Interviewer: The target is an SMI1/KNR4 family protein from Bacillaceae, possibly a single domain of it: MIHNGQRDEYIAVIENYTLLSLEEILYTWQTLKELLDGGEFEDFSEIEPIGPVKKEFWWNPRWISIATNGGGDDICIDLDPDEGGKIGKIITFWHDWEQREVIADSLEEWITATISHTDH

The starting minibinder is: QNSMLSFLLALIAIFGSGDEDETAEEFKNMLKNIAKEMPDDDDDDDEEEEEDIEELMEPFEALFDILKGESEKLKELYEKILANQ

Predicted starting complex, target first:
């Protein structure tokens, strides 16, 4: 049951996602870039951010996917944060939903939280 | 847990070698080699391919800077996960 705070959210994200190798990170980026260049995101230009994520991008080439669920929903490193955001923070990306949420302030923080959950 | 170890091992292999200049060169070469193998609609002209590779390289150079700055912490995390197996 997902009625518990942030710890259950971290566990659910890891259980449903596969971490990408560097080669897979590059291939995922190229796929999203091809969609962007082909105009596939023009109809989805407004997102609903939770945290300092720039609103004008459905997908931003400076969001680097590091994990995916295989259906086009990714966990990304945000290298182009909105004002006040930390460069390198971790955000969610949904291929068919406008929410983008900051879930950690760094890669190390995100991994540390994941390790802490698996100790239970 | 195996995916987390594989992910961390790949990052440590790239960024944990100790020589910052050599590590940056190896990362750039890896990205260029993978980018050349990516399917695309570009012409066969080498000069046009080089401009496309540079566009790809910009966000990934920013990624490199982040990962390099975290490399020692990522190595510590890897060792902690191994100790807990």
């Amino acid at each position: 049951m997902i009625h518990n705070g942030q710890r259950d959210e971290y566990i659910a994200v890891i259980e449903n996602y596969t971490l990408l190798s560097l080669e897979e990170i590059l291939y995922t980026w190229q796929t999203l870039k091809e969609l962007l260049d082909g105009g596939e995101f023009e109809d989805f230009s407004e997102i609903e951010p939770i945290g300092p994520v720039k609103k004008e991008f459905w997908w931003n080439p400076r969001w680097i996917s590091i994990a995916t669920n295989g259906g086009g929903d990714d966990i990304c490193i945000d290298l182009d944060p909105d004002e006040g955001g930390k460069i390198g923070k971790i955000i969610t990306f949904w291929h068919d939903w406008e929410q983008r949420e900051v879930i950690a302030d760094s890669l190390e923080e995100w991994i540390t939280a994941t390790i802490s959950h698996t100790d239970h | 847990q195996n995916s987390m170890l594989s992910f961390l091992l790949a990052l440590i292999a790239i960024f944990g070698s100790g020589d910052e200049d050599e590590t940056a060169e190896e990362f750039k070469n890896m990205l260029k080699n993978i980018a050349k193998e990516m399917p695309d609609d570009d012409d066969d002209d080498d000069e046009e391919e080089e401009e496309d590779i540079e566009e790809l390289m910009e966000p990934f150079e920013a990624l490199f800077d982040i990962l390099k700055g975290e490399s020692e912490k990522l190595k510590e995390l890897y060792e902690k996960i191994l100790a807990n197996q």

Designer: All structures and outcomes here are computed, so any effect on binding, however plausible, remains a prediction.

Interviewer: The first design makes F60→Y in the binder's third helix, where the phenylalanine rests against target L26, W29 and I64. What happens?

Designer: It ranks far lower than the start, which stays as the reference, the best design so far. No reliable pose emerges. The added hydroxyl probably pays a price for burial among nonpolar side chains.

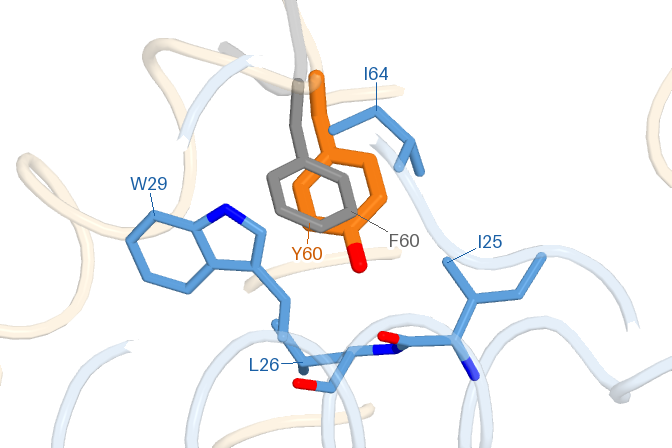
F60→Y beside target I25, L26, W29 and I64, with the old side chain gray, the new one orange and target residues blue. Only one of the repeated predictions is pictured each time, with dashes for its possible hydrogen bonds; the text goes by what most predictions agree on, which may be fewer bonds.

Interviewer: What about P39→G, at a binder loop position with no lasting target contact?

Designer: The ranking is about level, so proline stays. Glycine makes no lasting contact either, and the loop seems indifferent to the added flexibility.

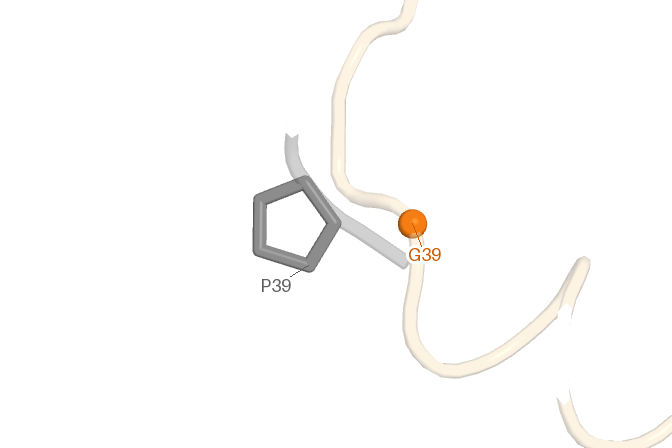
P39→G, with no target residue near enough to draw.

Interviewer: In the first helix, binder F7 lies against target L19. How does F7→L fare?

Designer: It ranks lower, and its placement is uncertain. Leucine is still hydrophobic, but may be too small to do the ring's job.

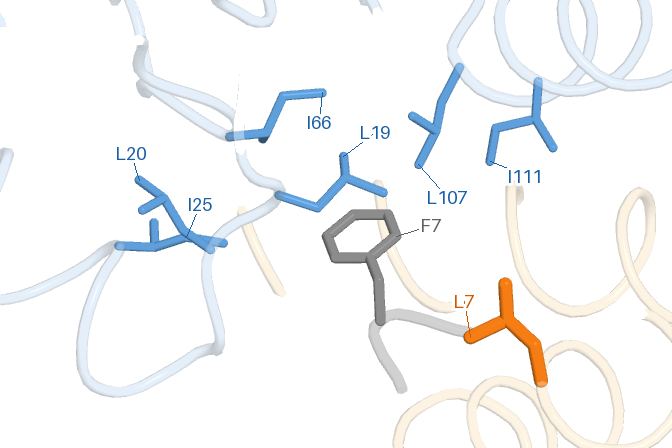
F7→L overlaid on the reference pose, near target L19, I66, L107 and I111.

Interviewer: Binder I66, in the third helix, meets target I87 and G88. And with I66→V?

Designer: That ranks higher and becomes the reference. Valine keeps those neighbors and adds target L79, while binder F7 reaches target I66 and binder L74 reaches target E108. Removing one carbon may let the helices settle more snugly.

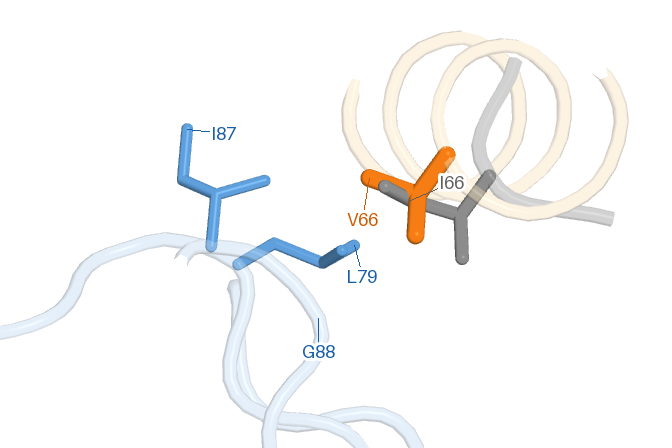
I66→V with target L79, I87 and G88.

Interviewer: Next is S3→A + M38→Q + L77→I. Binder S3 grazes target L19, M38 in the loop grazes target Q30, and L77 in the third helix contacts target E108, I111 and T112.

Designer: The ranking hardly moves, and none is kept. A3 still grazes target L19, Q38 has no regular partner, and I77 retains only target I111. Binder F7 also loses target L107. These contacts may matter little here, or the effects may cancel.

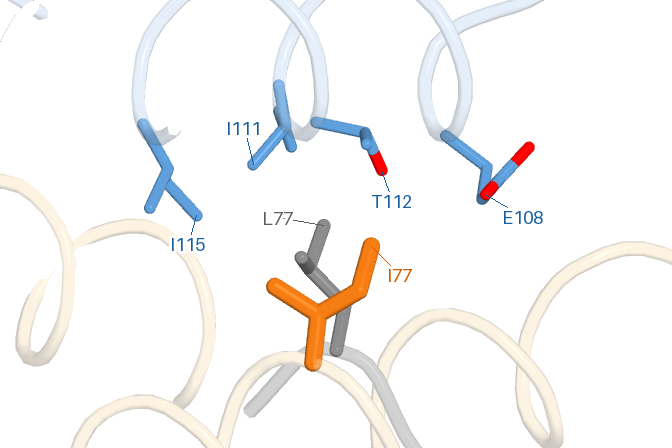
L77→I with target E108, I111, T112 and I115.

Interviewer: Consider M30→W + L56→F + L74→Y. Binder M30, in the second helix, has no persistent contact; in the third, L56 touches target W29, and L74 touches target L107 and E108.

Designer: It ranks about even, so the reference stands. W30 reaches target L22 and L26, F56 adds target L26 and Q30, and binder E55 forms a salt bridge with target K33. However, Y74 loses target E108 and binder F27 loses target L22. The larger rings may simply trade one contact for another.

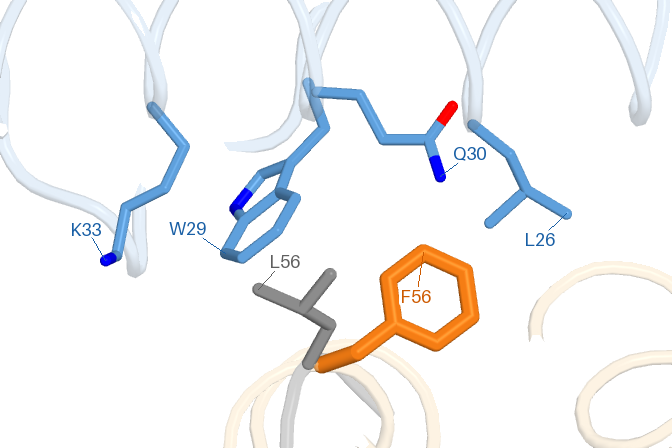
L56→F with target L26, W29, Q30 and K33.

Interviewer: Now Q1→S + M4→V + F27→M. Binder Q1 is a free end, M4 in the first helix meets target L19 and I111, and F27 in the second meets target L22.

Designer: This design ranks higher, and all three carry forward. S1 stays free, V4 keeps only target L19, and M27 spans target L22 and L26. Binder M38 also gains target E34, and binder P59 gains target P61. Flexible methionine may fit the two leucines better, but no substitution can be credited alone.

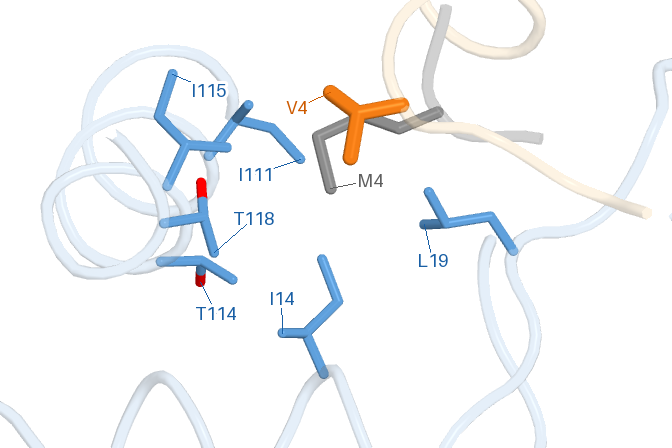
M4→V near target L19, I111, T114 and I115.

Interviewer: What comes of F7→L + M27→E + I34→V? Binder F7 now contacts target L19, I66 and L107, M27 covers target L22 and L26, and I34 in the second helix meets target L26, Y27 and Q30.

Designer: A far lower rank, with no dependable model of the complex. F7→L is already unfavorable alone. Putting a charge against leucines and shortening position 34 could add to the damage.

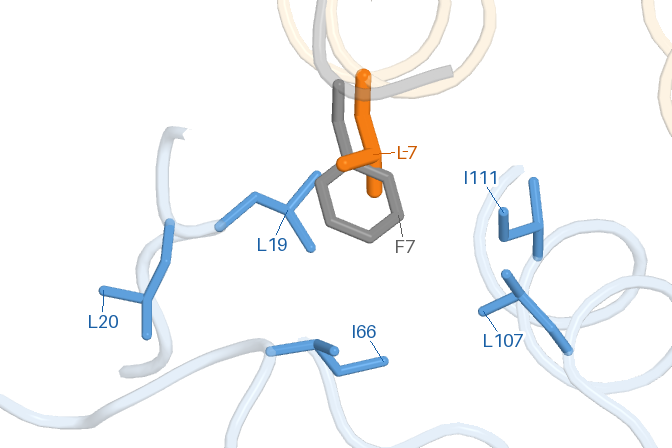
F7→L with target L19, L20, I66, L107 and I111.

Interviewer: And F7→W, starting from those same contacts with target L19, I66 and L107?

Designer: It ranks higher, giving a new reference. Tryptophan keeps them, adds target I111 and hydrogen-bonds to the backbone of target L20. Its broad ring and NH donor plausibly suit a hydrophobic patch edged by exposed backbone.

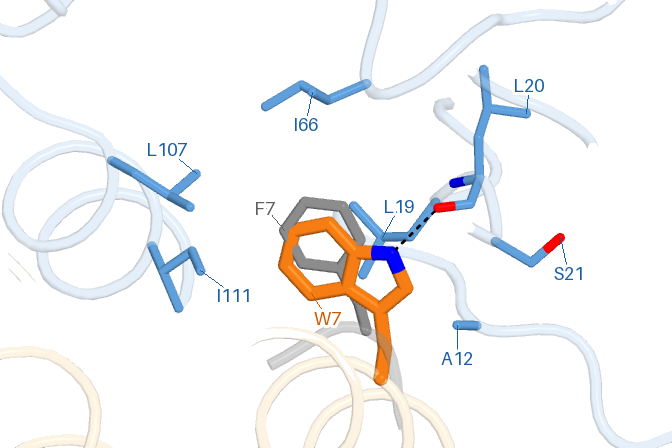
F7→W with target L19, L20, I66, L107 and I111.

Interviewer: Then W7→F + A10→R + L11→F, all in the first helix. Binder W7 has the contacts just described, A10 has no steady partner, and L11 brushes target L107.

Designer: The design ranks far lower. F7 keeps the hydrophobic contacts but cannot make the hydrogen bond. R10 meets target S21, and F11 skims target I25 and L107. The missing bond is a likely contributor, though the other substitutions may share the blame.

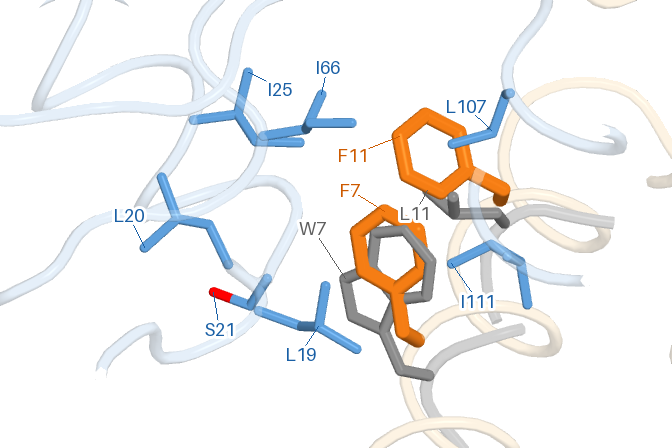
W7→F + L11→F near target L19, L20, S21, I25 and L107.

Interviewer: What does L11→F do alone, where leucine brushes target L107?

Designer: It ranks lower, even though F11 sits more firmly against target L107 and binder L63 gains target L79. The contacts don't explain the drop.

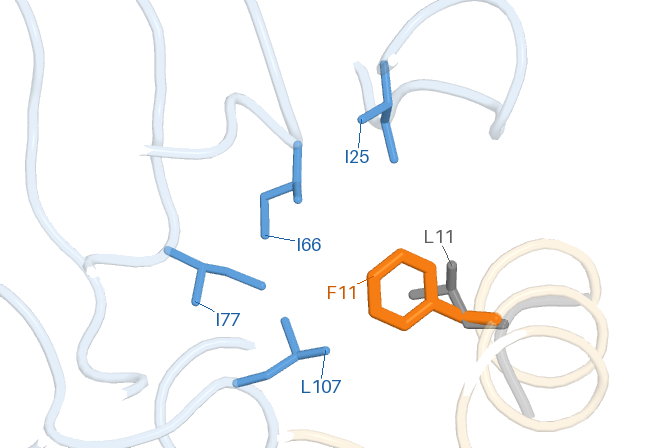
L11→F with target I25, I66, I77 and L107.

Interviewer: Binder S3, early in the first helix, has no regular target contact in this reference. How about S3→I?

Designer: Far lower in rank. Isoleucine only skims target L19. A side chain branched next to the backbone may disturb the start of the helix, where serine is often comfortable.

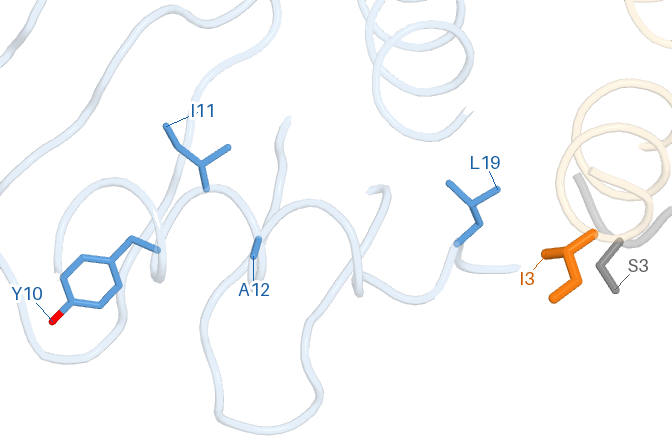
S3→I with target Y10, I11, A12 and L19.

Interviewer: In the third helix, binder E70 lightly touches target K86, S106, L107 and E108. What follows from E70→T?

Designer: That design ranks far lower, and threonine holds no steady contact. Glutamate's reach and charge may matter: in the starting model it hydrogen-bonds to the backbone of target E108, which shorter threonine probably cannot reach.

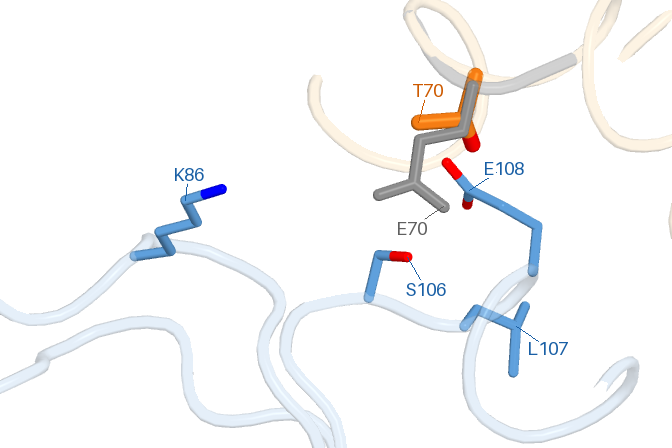
E70→T with target K86, S106, L107 and E108.

Interviewer: Now L77→I by itself, with leucine against target E108 and I111.

Designer: It ranks lower, unlike the earlier combination on a different reference. I77 keeps both neighbors, and binder E70 even gains hydrogen bonds to the backbone of target L107 and E108. Contacts offer no explanation, though isoleucine generally suits helices less well than leucine.

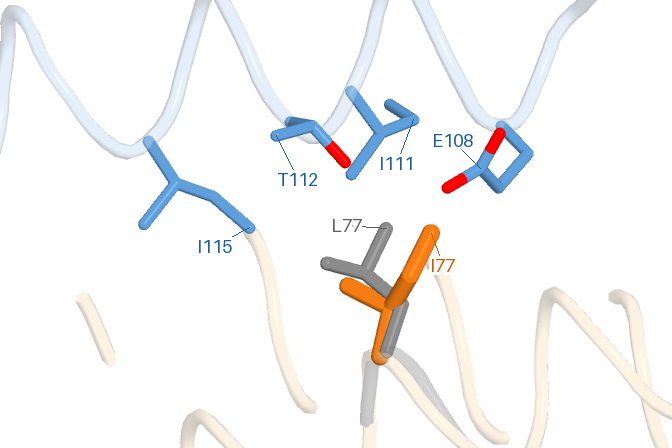
L77→I with target E108, I111, T112 and I115.

Interviewer: Back at binder S3, which has no regular partner, what about S3→V?

Designer: Valine ranks lower, though less severely than isoleucine, and likewise only grazes target L19. Both are branched near the backbone, whereas alanine is tolerated in combination, so branching may be the trouble.

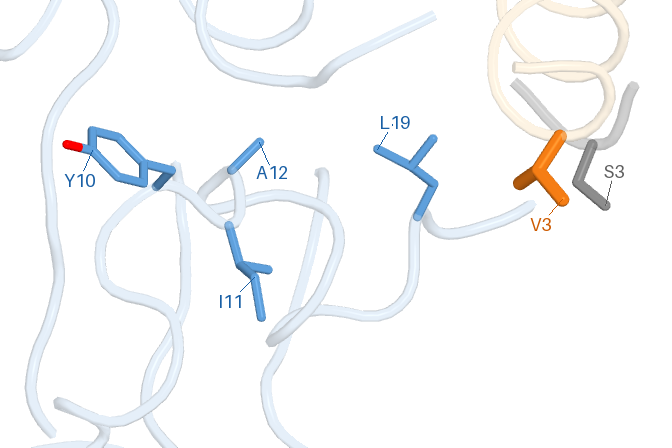
S3→V with target Y10, I11, A12 and L19.

Interviewer: Binder L74 lies against target L107 and E108. How does L74→I compare?

Designer: It ranks far lower. Only a faint contact with target L107 survives. Isoleucine's bulk sits nearer the backbone and probably fails to fill the space that leucine, or tyrosine in the earlier combination, can reach.

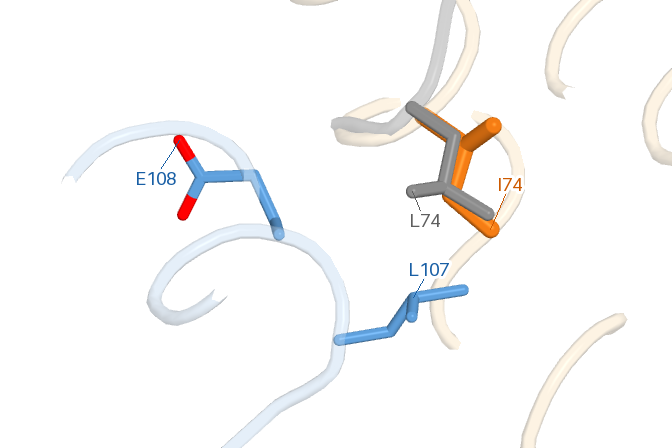
L74→I with target L107 and E108.

Interviewer: Binder V66 contacts target L79 in this reference. What about V66→W?

Designer: The result ranks far lower. Tryptophan touches target I77, L79, I87, G88 and L107 and hydrogen-bonds to the backbone of target I87. But binder L63 shifts from target I77 to L79, and binder K73 and L74 lose target E108. The ring probably wedges the helix out of place, consistent with valine outranking isoleucine here.

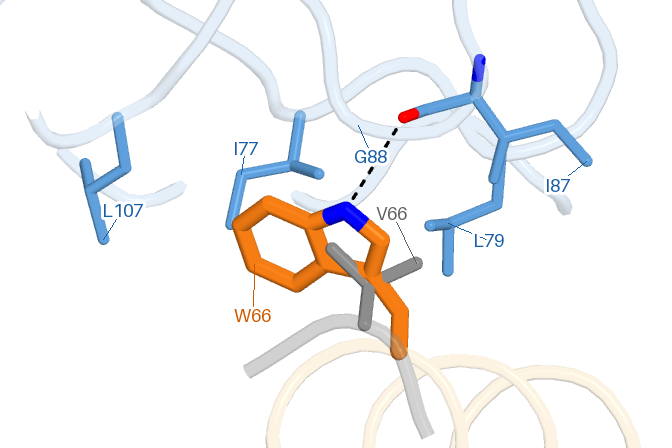
V66→W with target I77, L79, I87, G88 and L107.

Interviewer: Binder E58, in the third helix, forms a salt bridge with target R62. And E58→L?

Designer: The rank is essentially unchanged, so glutamate stays. Leucine merely brushes target R62, suggesting that the bridge contributes little, as is common for pairs exposed to water.

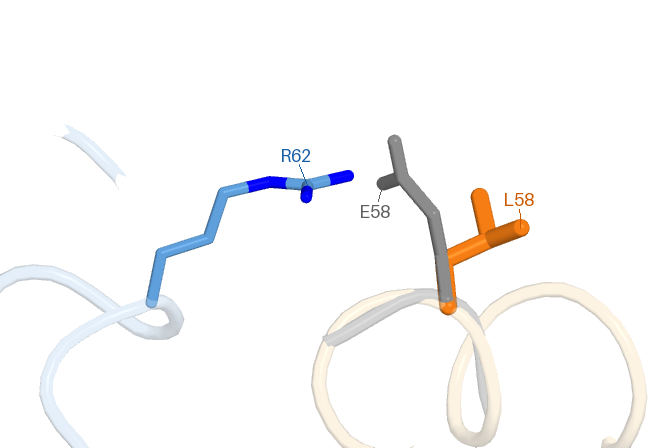
E58→L with target R62.

Interviewer: Which design is best overall?

Designer: The one carrying Q1→S + M4→V + F7→W + F27→M + I66→V. It ranks far higher than the start, with a confidently predicted interface.

Its sequence is: SNSVLSWLLALIAIFGSGDEDETAEEMKNMLKNIAKEMPDDDDDDDEEEEEDIEELMEPFEALFDVLKGESEKLKELYEKILANQ

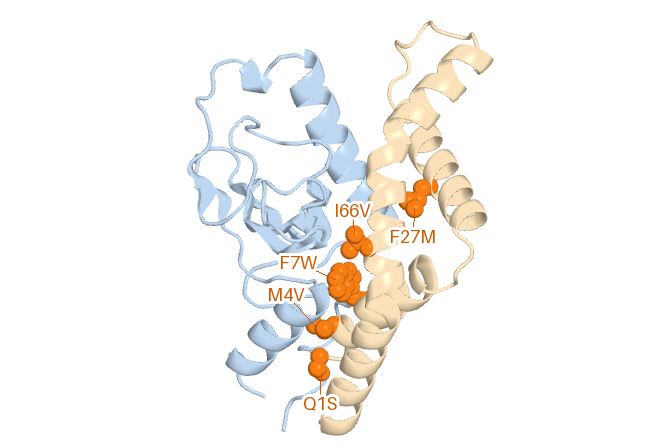
The final complex, with the target pale blue, the binder pale orange and side chains that differ from the start as orange spheres.

Interviewer: What does this target want from a binder?

Designer: The predictions favor hydrophobic side chains fitted to each site. Binder position 7 does best with tryptophan, covering target L19, I66, L107 and I111 and bonding to the backbone of target L20. Position 60 favors phenylalanine over tyrosine against target L26, W29 and I64. Binder M27 and I34 cover the target helix around L22 and L26, although neither is tested alone.

Along the binder's third helix, the predictions favor compact valine at 66, glutamate at 70, and leucine at 74 and 77 against target L107, E108 and I111. They disfavor isoleucine or valine at 3, leucine at 7, phenylalanine at 11 and tryptophan at 66. Binder positions 39 and 58 appear forgiving. Extra contacts alone do not ensure better predicted binding, especially when they displace their neighbors.